# An antibody Fv against a helix-turn-helix regulator

The surface covered by the starting antibody was a largely hydrophobic helical face, edged with basic side chains, on a helix-turn-helix transcriptional regulator from Clostridium cochlearium. All structures and outcomes here were computed, not measured.

Target: MLSQEKMKFLRILHGISQKELAKEIGCTRNHISMVENRNNVCTEDFYNKYIKAIYKISSAKNEVIEDKVAEVQTELKNIKNK

Starting Fv: VH: EVQLVESGGGLIQPGGSLRLSCAASGLLLSYTMMSWVRQAPGKGLEWVSVIVGGRPPHYADSVKGRFTISRDNSKNTLYLQMNSLRAEDTAVYYCARYGLSDSSWGQGTLVTVSS VL: DIQMTQSPSSLSASVGDRVTITCQASQDMGSFFNWYQQKPGKAPKLLIYDTNNLRTGVPSRFSGSGSGTDFTFTISSLQPEDIATYYCQQLTPKQVTFGQGTRLEIK

The predicted pose of the binder on its target:
Amino acid sequence: MLSQEKMKFLRILHGISQKELAKEIGCTRNHISMVENRNNVCTEDFYNKYIKAIYKISSAKNEVIEDKVAEVQTELKNIKNK
Amino acid sequence: EVQLVESGGGLIQPGGSLRLSCAASGLLLSYTMMSWVRQAPGKGLEWVSVIVGGRPPHYADSVKGRFTISRDNSKNTLYLQMNSLRAEDTAVYYCARYGLSDSSWGQGTLVTVSS
Amino acid sequence: DIQMTQSPSSLSASVGDRVTITCQASQDMGSFFNWYQQKPGKAPKLLIYDTNNLRTGVPSRFSGSGSGTDFTFTISSLQPEDIATYYCQQLTPKQVTFGQGTRLEIK
Repeated sequence: MLSQEKMKFLRILHGISQKELAKEIGCTRNHISMVENRNNVCTEDFYNKYIKAIYKISSAKNEVIEDKVAEVQTELKNIKNK
Repeated sequence: EVQLVESGGGLIQPGGSLRLSCAASGLLLSYTMMSWVRQAPGKGLEWVSVIVGGRPPHYADSVKGRFTISRDNSKNTLYLQMNSLRAEDTAVYYCARYGLSDSSWGQGTLVTVSS
Repeated sequence: DIQMTQSPSSLSASVGDRVTITCQASQDMGSFFNWYQQKPGKAPKLLIYDTNNLRTGVPSRFSGSGSGTDFTFTISSLQPEDIATYYCQQLTPKQVTFGQGTRLEIK
């Protein structure tokens, strides 16, 4: 669905490195690079893994921030209530 | 819930400097694509600067050499250092963070450059 | 830099009318092409992303189409709450370029 150039831009928009993405998909960083630069074909199966991995990594990063914010808010509440 | 809050605007004389801040909550800013966008009174939207990942930032020609975008990941905050300010820099300055299917914007901070 | 030419600059229409706004990019950069709505005193809001996709919560009367350098934004049946300024945007890794805007009013 997205072109290989737009796939690359999608990864960049979400702040995800090729290394992170490769680890999630179970491939090499070089394979990500070759697909993104049109030096290798993008199969439909790889495309679906690529897109799914982008949103999984992005969602996980947002959960970490929410946990830290909740932790800090709890600590501040405890200080105020002493 | 995602919030971006700009601050640091105000009245400044030509030639002066200001630093704008954009603090985020509910959203990780590190390495994501972010920009400063300004809007002069009664005018359209004009991009100022963009930063994404660990890549070098880019600037509109009108601000190149005078403005510097930066990001402090430990504070989850985006900055715009504005030097050598001119009257034509007068605008509301927005920070924005871009994803594919959504974007997040602050409410803007007014910068007025006047004698 | 990419240039964006948006037409018309202003538009007046009646409730229920079909409204069309066009935008032309100076070159095709393999970028995402988006449409924004901005009401007075408010930050811009994303309506349509990557040419023709509605952002979650955007009414179905809004639509987008286009390819390459030529893009169109449509409101199928204008409502009173659609009074706003509309902007096209081209998003690339190096710049975020907006059209000049279209101010939409109700007759």

H: and L: mark the antibody's heavy and light chains, each numbered sequentially; unprefixed residues belong to the target. Initially, H:Met33, L:Phe32 and L:Leu91 gathered around Phe9 and Leu13. H:Val52 and H:Arg55 covered Ile12, H:Leu100 met Leu10, and L:Asp50 formed a salt bridge with Lys6. Each trial was compared with the baseline, the best design up to that point.

## Trial 1. H:Thr32Asn

Introducing H:Thr32Asn greatly raised predicted binding. In CDR-H1, threonine had grazed Leu13 and Gly15; asparagine grazed Leu13, His14 and Asn62. Nearby, H:Leu28 gained a backbone hydrogen bond to Asn62, while H:Tyr31 reached Ile16 and hydrogen-bonded to Glu20. Removing threonine's β-branch may have let the loop settle better. This became the baseline.

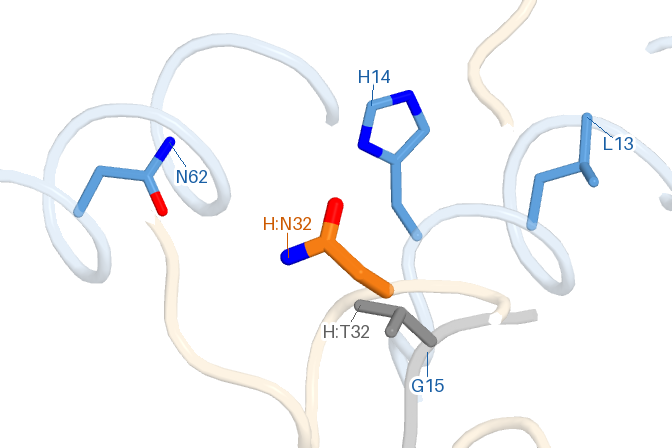
H:Thr32Asn beside Leu13, His14, Gly15 and Asn62, with the old side chain gray, the new one orange and target residues blue. The close-ups each come from a single predicted structure, whose polar contacts are dashed; only those that persist from model to model count as bonds in the text.

## Trial 2. L:Phe32Leu + L:Asp50Thr + L:Pro93Thr

For L:Phe32Leu + L:Asp50Thr + L:Pro93Thr, the model expected binding to fall sharply. The antibody adopted a different pose. L:Leu32 kept Phe9 but exchanged Lys6 for Lys8 and Ile12, and L:Thr93 left Phe9. Neutral L:Thr50 lay against Glu5, without the Lys6 salt bridge. Losing both an aromatic ring and a charge pair plausibly unseated the light chain.

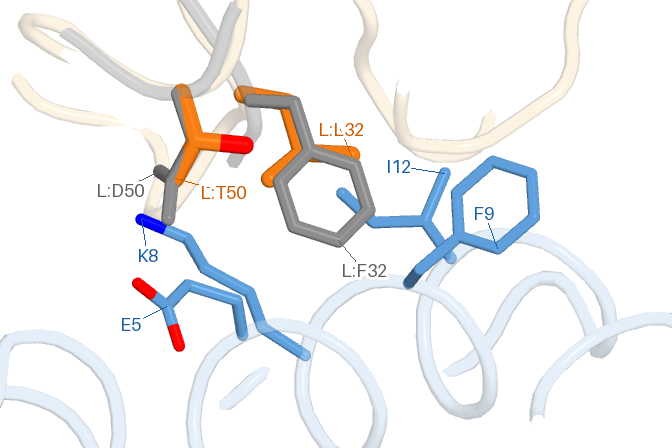
L:Phe32Leu and L:Asp50Thr with Glu5, Lys8, Phe9 and Ile12, the old binder superimposed on the new pose.

## Trial 3. H:Gly99Leu

Carrying H:Gly99Leu, the antibody was essentially unchanged in predicted binding. Glycine in CDR-H3 had brushed Leu13, and leucine added only a glancing contact with His14. H:Leu28 traded Lys61 and Asn62 for Ile65. The extra bulk apparently found no pocket to fill, and the baseline stood.

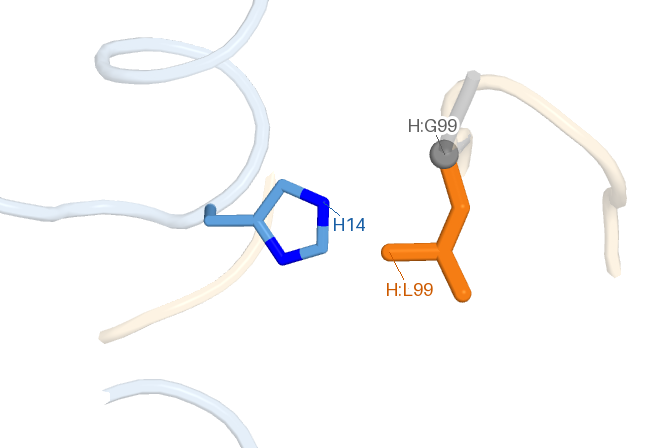
H:Gly99Leu beside His14.

## Trial 4. H:Arg55Glu + L:Pro93Met

Swapping in H:Arg55Glu + L:Pro93Met left a weaker predicted binder. Arginine in CDR-H2 had rested against Ile12, whereas glutamate made no lasting contact, despite the basic residues nearby. L:Met93 retained proline's partners, Phe9 and Ile12, and added Lys8. Arginine's long aliphatic stem may have mattered more than its charge, though neither substitution was tested alone.

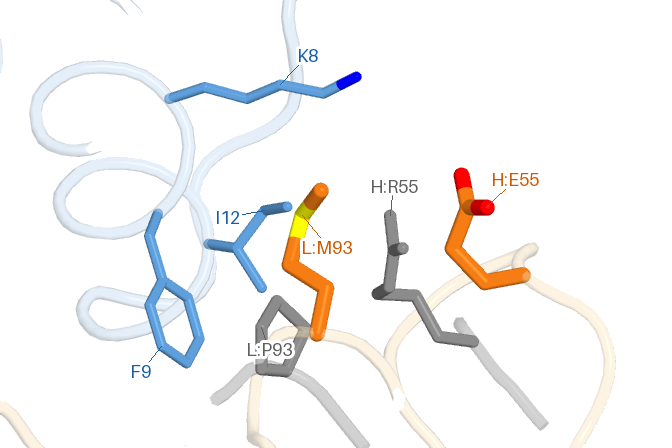
L:Pro93Met and H:Arg55Glu with Lys8, Phe9 and Ile12.

## Trial 5. H:Gly26Arg + H:Tyr98Asp + L:Leu91Tyr

Introducing H:Gly26Arg + H:Tyr98Asp + L:Leu91Tyr lowered predicted binding steeply. H:Arg26 only skimmed Asn62 and Glu66. H:Asp98 lost tyrosine's light touch on Leu13, while L:Tyr91 pressed on that residue more than leucine had. A carboxylate near this hydrophobic patch, or crowding by the new ring, could have been responsible.

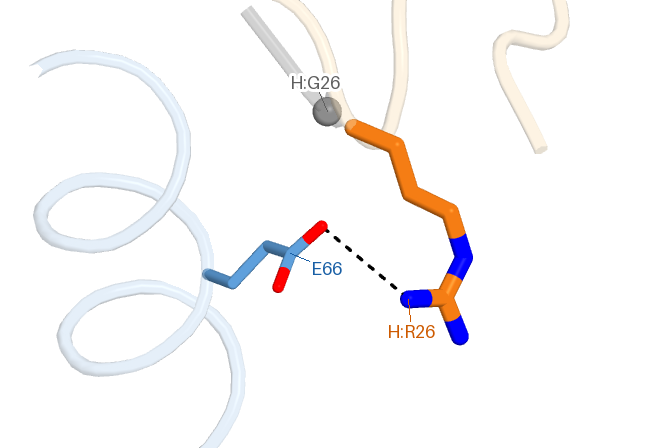
H:Gly26Arg beside Glu66.

## Trial 6. H:Gly26Ser + H:Arg97Phe + L:Phe32Gly

For H:Gly26Ser + H:Arg97Phe + L:Phe32Gly, binding was expected to drop severely. The model could not place the antibody reliably. H:Gly26 and H:Arg97 had been marginal neighbors of Asn62 and His14, respectively, but L:Phe32 had lain against Lys6 and Phe9. Deleting its ring was the likeliest cause, although this trial could not separate the substitutions.

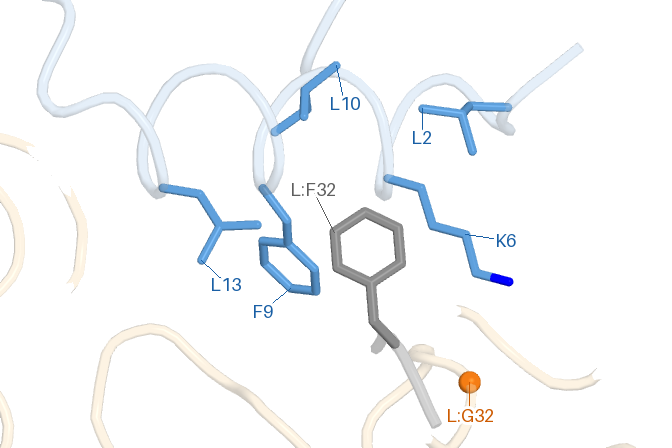
L:Phe32Gly with Leu2, Lys6, Phe9, Leu10 and Leu13, the variant superimposed on the earlier pose.

## Trial 7. H:Ser30Thr

With H:Ser30Thr, the antibody was impaired in predicted binding. Serine had grazed Gly15; threonine had no persistent partner. H:Leu28 moved from Lys61 to Ile65, and H:Tyr31 lost Ile16 and its hydrogen bond to Glu20. Branching may have disturbed CDR-H1, but similar shifts were harmless in trial 3, so the contacts did not fully explain the loss.

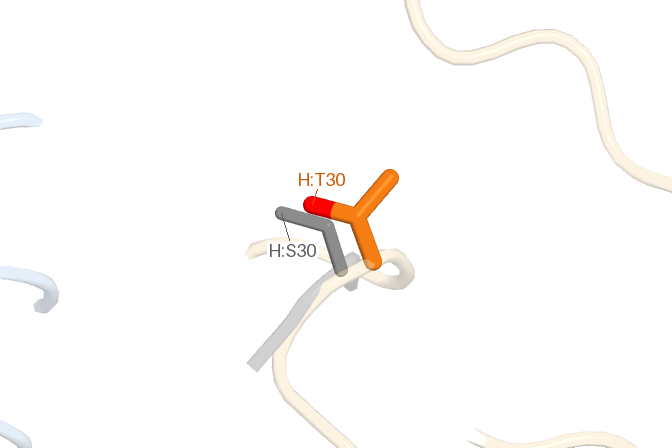
H:Ser30Thr, with no target residue near enough to draw.

## Trial 8. H:Val52Leu + H:Tyr98Met + H:Leu100Ile

Swapping in H:Val52Leu + H:Tyr98Met + H:Leu100Ile gave a much weaker predicted binder. The pose shifted. H:Leu52 kept Ile12 but lost Leu13, H:Ile100 added Leu13 to its Leu10 contact, and H:Met98 remained peripheral. H:Leu28 lost its hydrogen bond to Asn62. All three replacements were hydrophobic, suggesting that this face also demanded particular shapes.

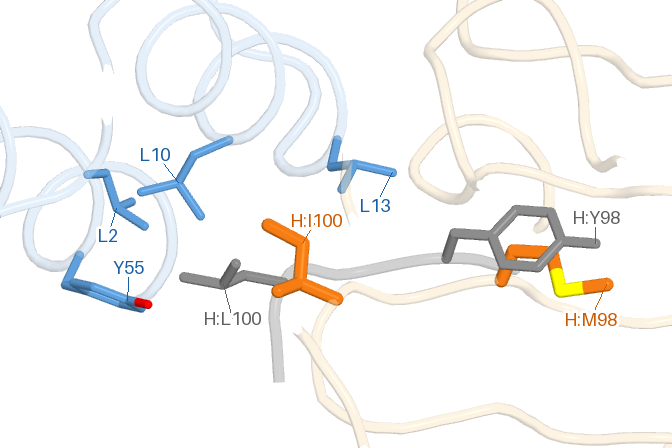
H:Leu100Ile and H:Tyr98Met with Leu2, Leu10, Leu13 and Tyr55.

## Trial 9. H:Leu28Arg + H:Met33Tyr + L:Met29Lys

Introducing H:Leu28Arg + H:Met33Tyr + L:Met29Lys raised predicted binding. H:Tyr33 preserved the backbone hydrogen bond and packing with Leu13 and also engaged Phe9, which methionine no longer did in the baseline. H:Arg28 kept the Asn62 backbone bond but released Lys61, and L:Lys29 gave up faint contacts with Glu5 and Phe9. Aromatic packing was a plausible, unproven source of the gain. All three were carried forward.

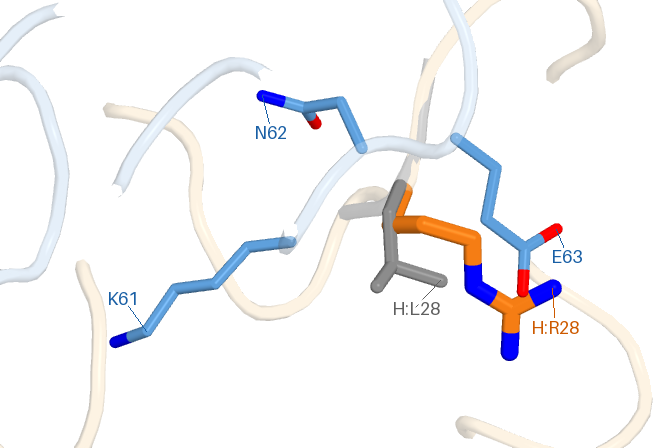
H:Leu28Arg with Lys61, Asn62 and Glu63, the old binder superimposed on the new pose.

## Trial 10. L:Phe32Gly

For L:Phe32Gly alone, the model expected binding to fall drastically. Without the CDR-L1 ring against Lys6 and Phe9, no dependable pose emerged. This substitution thus sufficed to reproduce the collapse of trial 6, implying that the ring anchored the light chain.

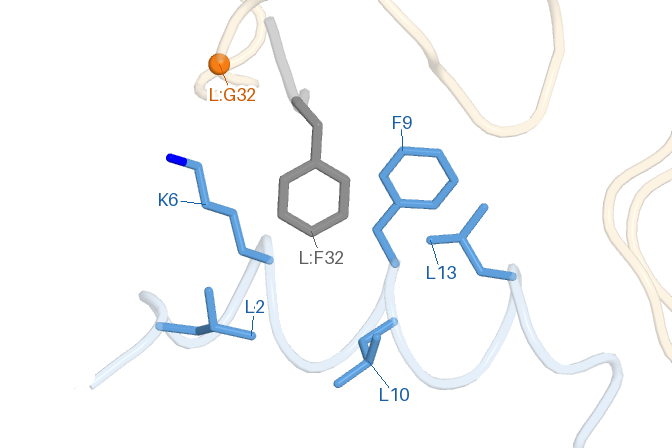
L:Phe32Gly alongside Leu2, Lys6, Phe9, Leu10 and Leu13, the variant overlaid on the earlier pose.

## Trial 11. H:Ser101His + L:Phe32Trp + L:Pro93Val

Carrying H:Ser101His + L:Phe32Trp + L:Pro93Val, the antibody was badly impaired in predicted binding. Its placement became uncertain, so no new contacts could be read. H:Ser101 had hydrogen-bonded to Glu75, and L:Pro93 had touched Phe9 and Ile12. Tryptophan may have been too large for phenylalanine's place beside Lys6 and Phe9, but either companion substitution could have contributed.

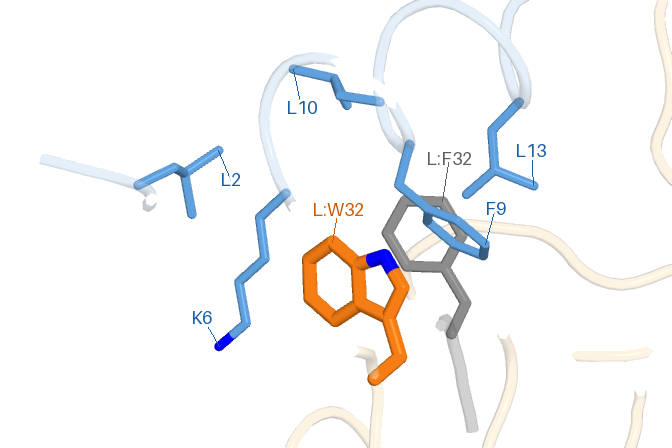
L:Phe32Trp with Leu2, Lys6, Phe9, Leu10 and Leu13.

## Trial 12. H:Tyr33His

Swapping in H:Tyr33His left a weaker predicted binder. Histidine maintained the backbone bond and packing with Leu13 but lost Phe9, as did L:Leu91. H:Arg55 also drew near the like-charged Arg11. The smaller, more polar ring seemed a poorer partner for Phe9, supporting the value of tyrosine here.

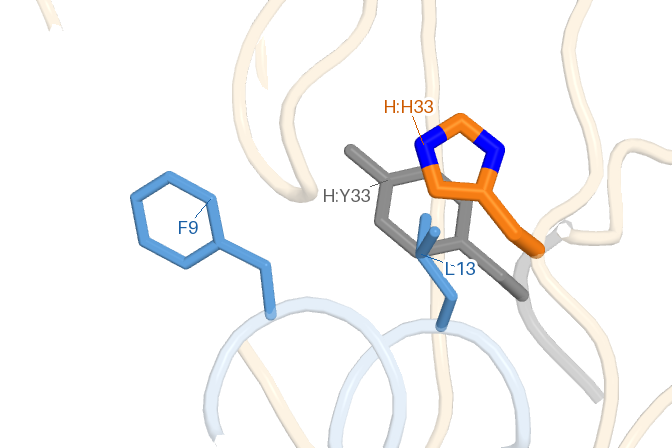
H:Tyr33His beside Phe9 and Leu13.

## Trial 13. H:Gly26Pro + H:Asp102Val + L:Pro93Lys

Introducing H:Gly26Pro + H:Asp102Val + L:Pro93Lys greatly lowered predicted binding. The pose moved, though neither heavy-chain position held the target before or after. L:Lys93 in CDR-L3 kept Phe9 and Ile12 but brought positive charge near Lys8. Repulsion may have contributed, as may altered loop geometry from adding one proline and removing another.

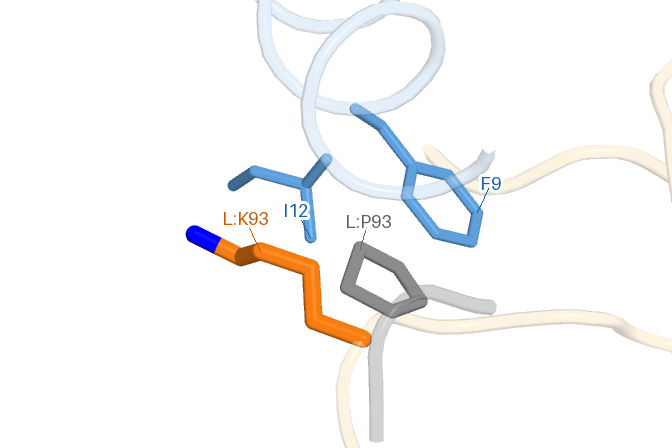
L:Pro93Lys beside Phe9 and Ile12.

## Trial 14. H:Leu27Val + L:Gly30Phe + L:Pro93Asp

For H:Leu27Val + L:Gly30Phe + L:Pro93Asp, the model expected binding to fall. H:Val27 stayed marginal, near Asn62 and Glu66. L:Phe30 leaned on Glu5, where glycine had skimmed Glu5, Lys6 and Phe9. L:Asp93 retained Phe9 and Ile12, but a carboxylate probably suited these nonpolar partners less well than proline had.

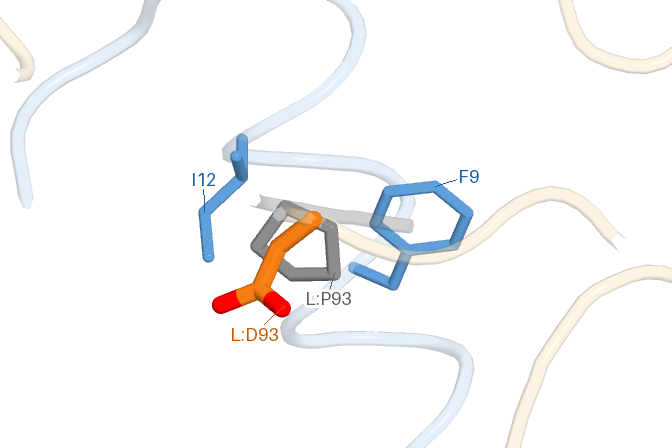
L:Pro93Asp beside Phe9 and Ile12.

## Trial 15. H:Tyr31Asn + L:Gly30Ser

Carrying H:Tyr31Asn + L:Gly30Ser, the antibody was improved in predicted binding. H:Asn31 kept tyrosine's contact with Lys61, and L:Ser30 lightly touched Glu5 and Phe9. H:Arg28 gained Ile65, while H:Asn32 lost a hydrogen bond to Asn62. Small polar residues may suit this rim, but the contacts offered no clear explanation. Both substitutions were kept.

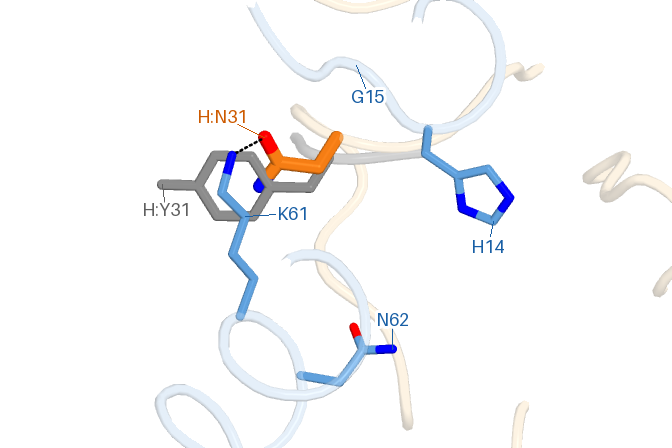
H:Tyr31Asn with His14, Gly15, Lys61 and Asn62.

## What the target wants from a binder

The best design came from trial 15 and carried H:Leu28Arg + H:Tyr31Asn + H:Thr32Asn + H:Met33Tyr + L:Met29Lys + L:Gly30Ser. Its predicted binding far exceeded that of the starting antibody, with moderate confidence in the modelled interface.

Final Fv: VH: EVQLVESGGGLIQPGGSLRLSCAASGLRLSNNYMSWVRQAPGKGLEWVSVIVGGRPPHYADSVKGRFTISRDNSKNTLYLQMNSLRAEDTAVYYCARYGLSDSSWGQGTLVTVSS VL: DIQMTQSPSSLSASVGDRVTITCQASQDKSSFFNWYQQKPGKAPKLLIYDTNNLRTGVPSRFSGSGSGTDFTFTISSLQPEDIATYYCQQLTPKQVTFGQGTRLEIK

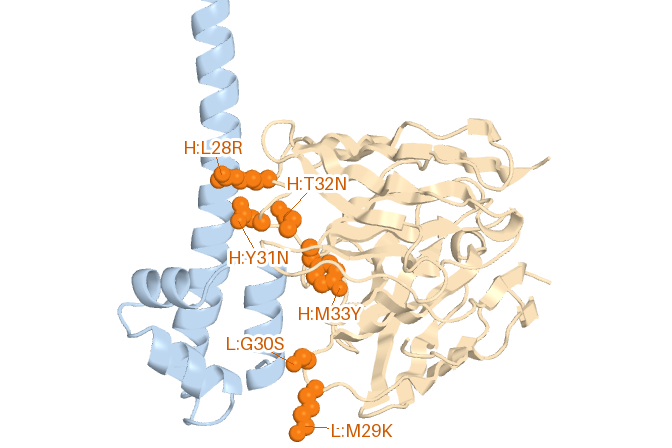
The final complex, with the target pale blue, the binder pale orange and side chains changed from the start as orange spheres.

The predictions favored aromatic rings around Phe9: L:Phe32, which also covered Leu2 and Lys6, and H:Tyr33, which also contacted Leu13 through both packing and a backbone hydrogen bond. L:Leu91 and L:Pro93 completed this cluster. H:Val52 and H:Arg55 covered Ile12, H:Leu100 met Leu10, and L:Asp50 supplied the countercharge to Lys6. At the rim, the favored CDR-H1 had asparagines at H:31 and H:32, with H:Arg28 reaching Asn62 and Ile65.

The predictions disfavored glycine at L:32, histidine at H:33 and threonine at H:30, each tested alone. Every variant replacing L:Pro93 or H:Tyr98 also fared worse, though always alongside other substitutions. Overall, the model preferred a closely fitted hydrophobic center with a polar rim, and added bulk or charge was no guarantee of a gain.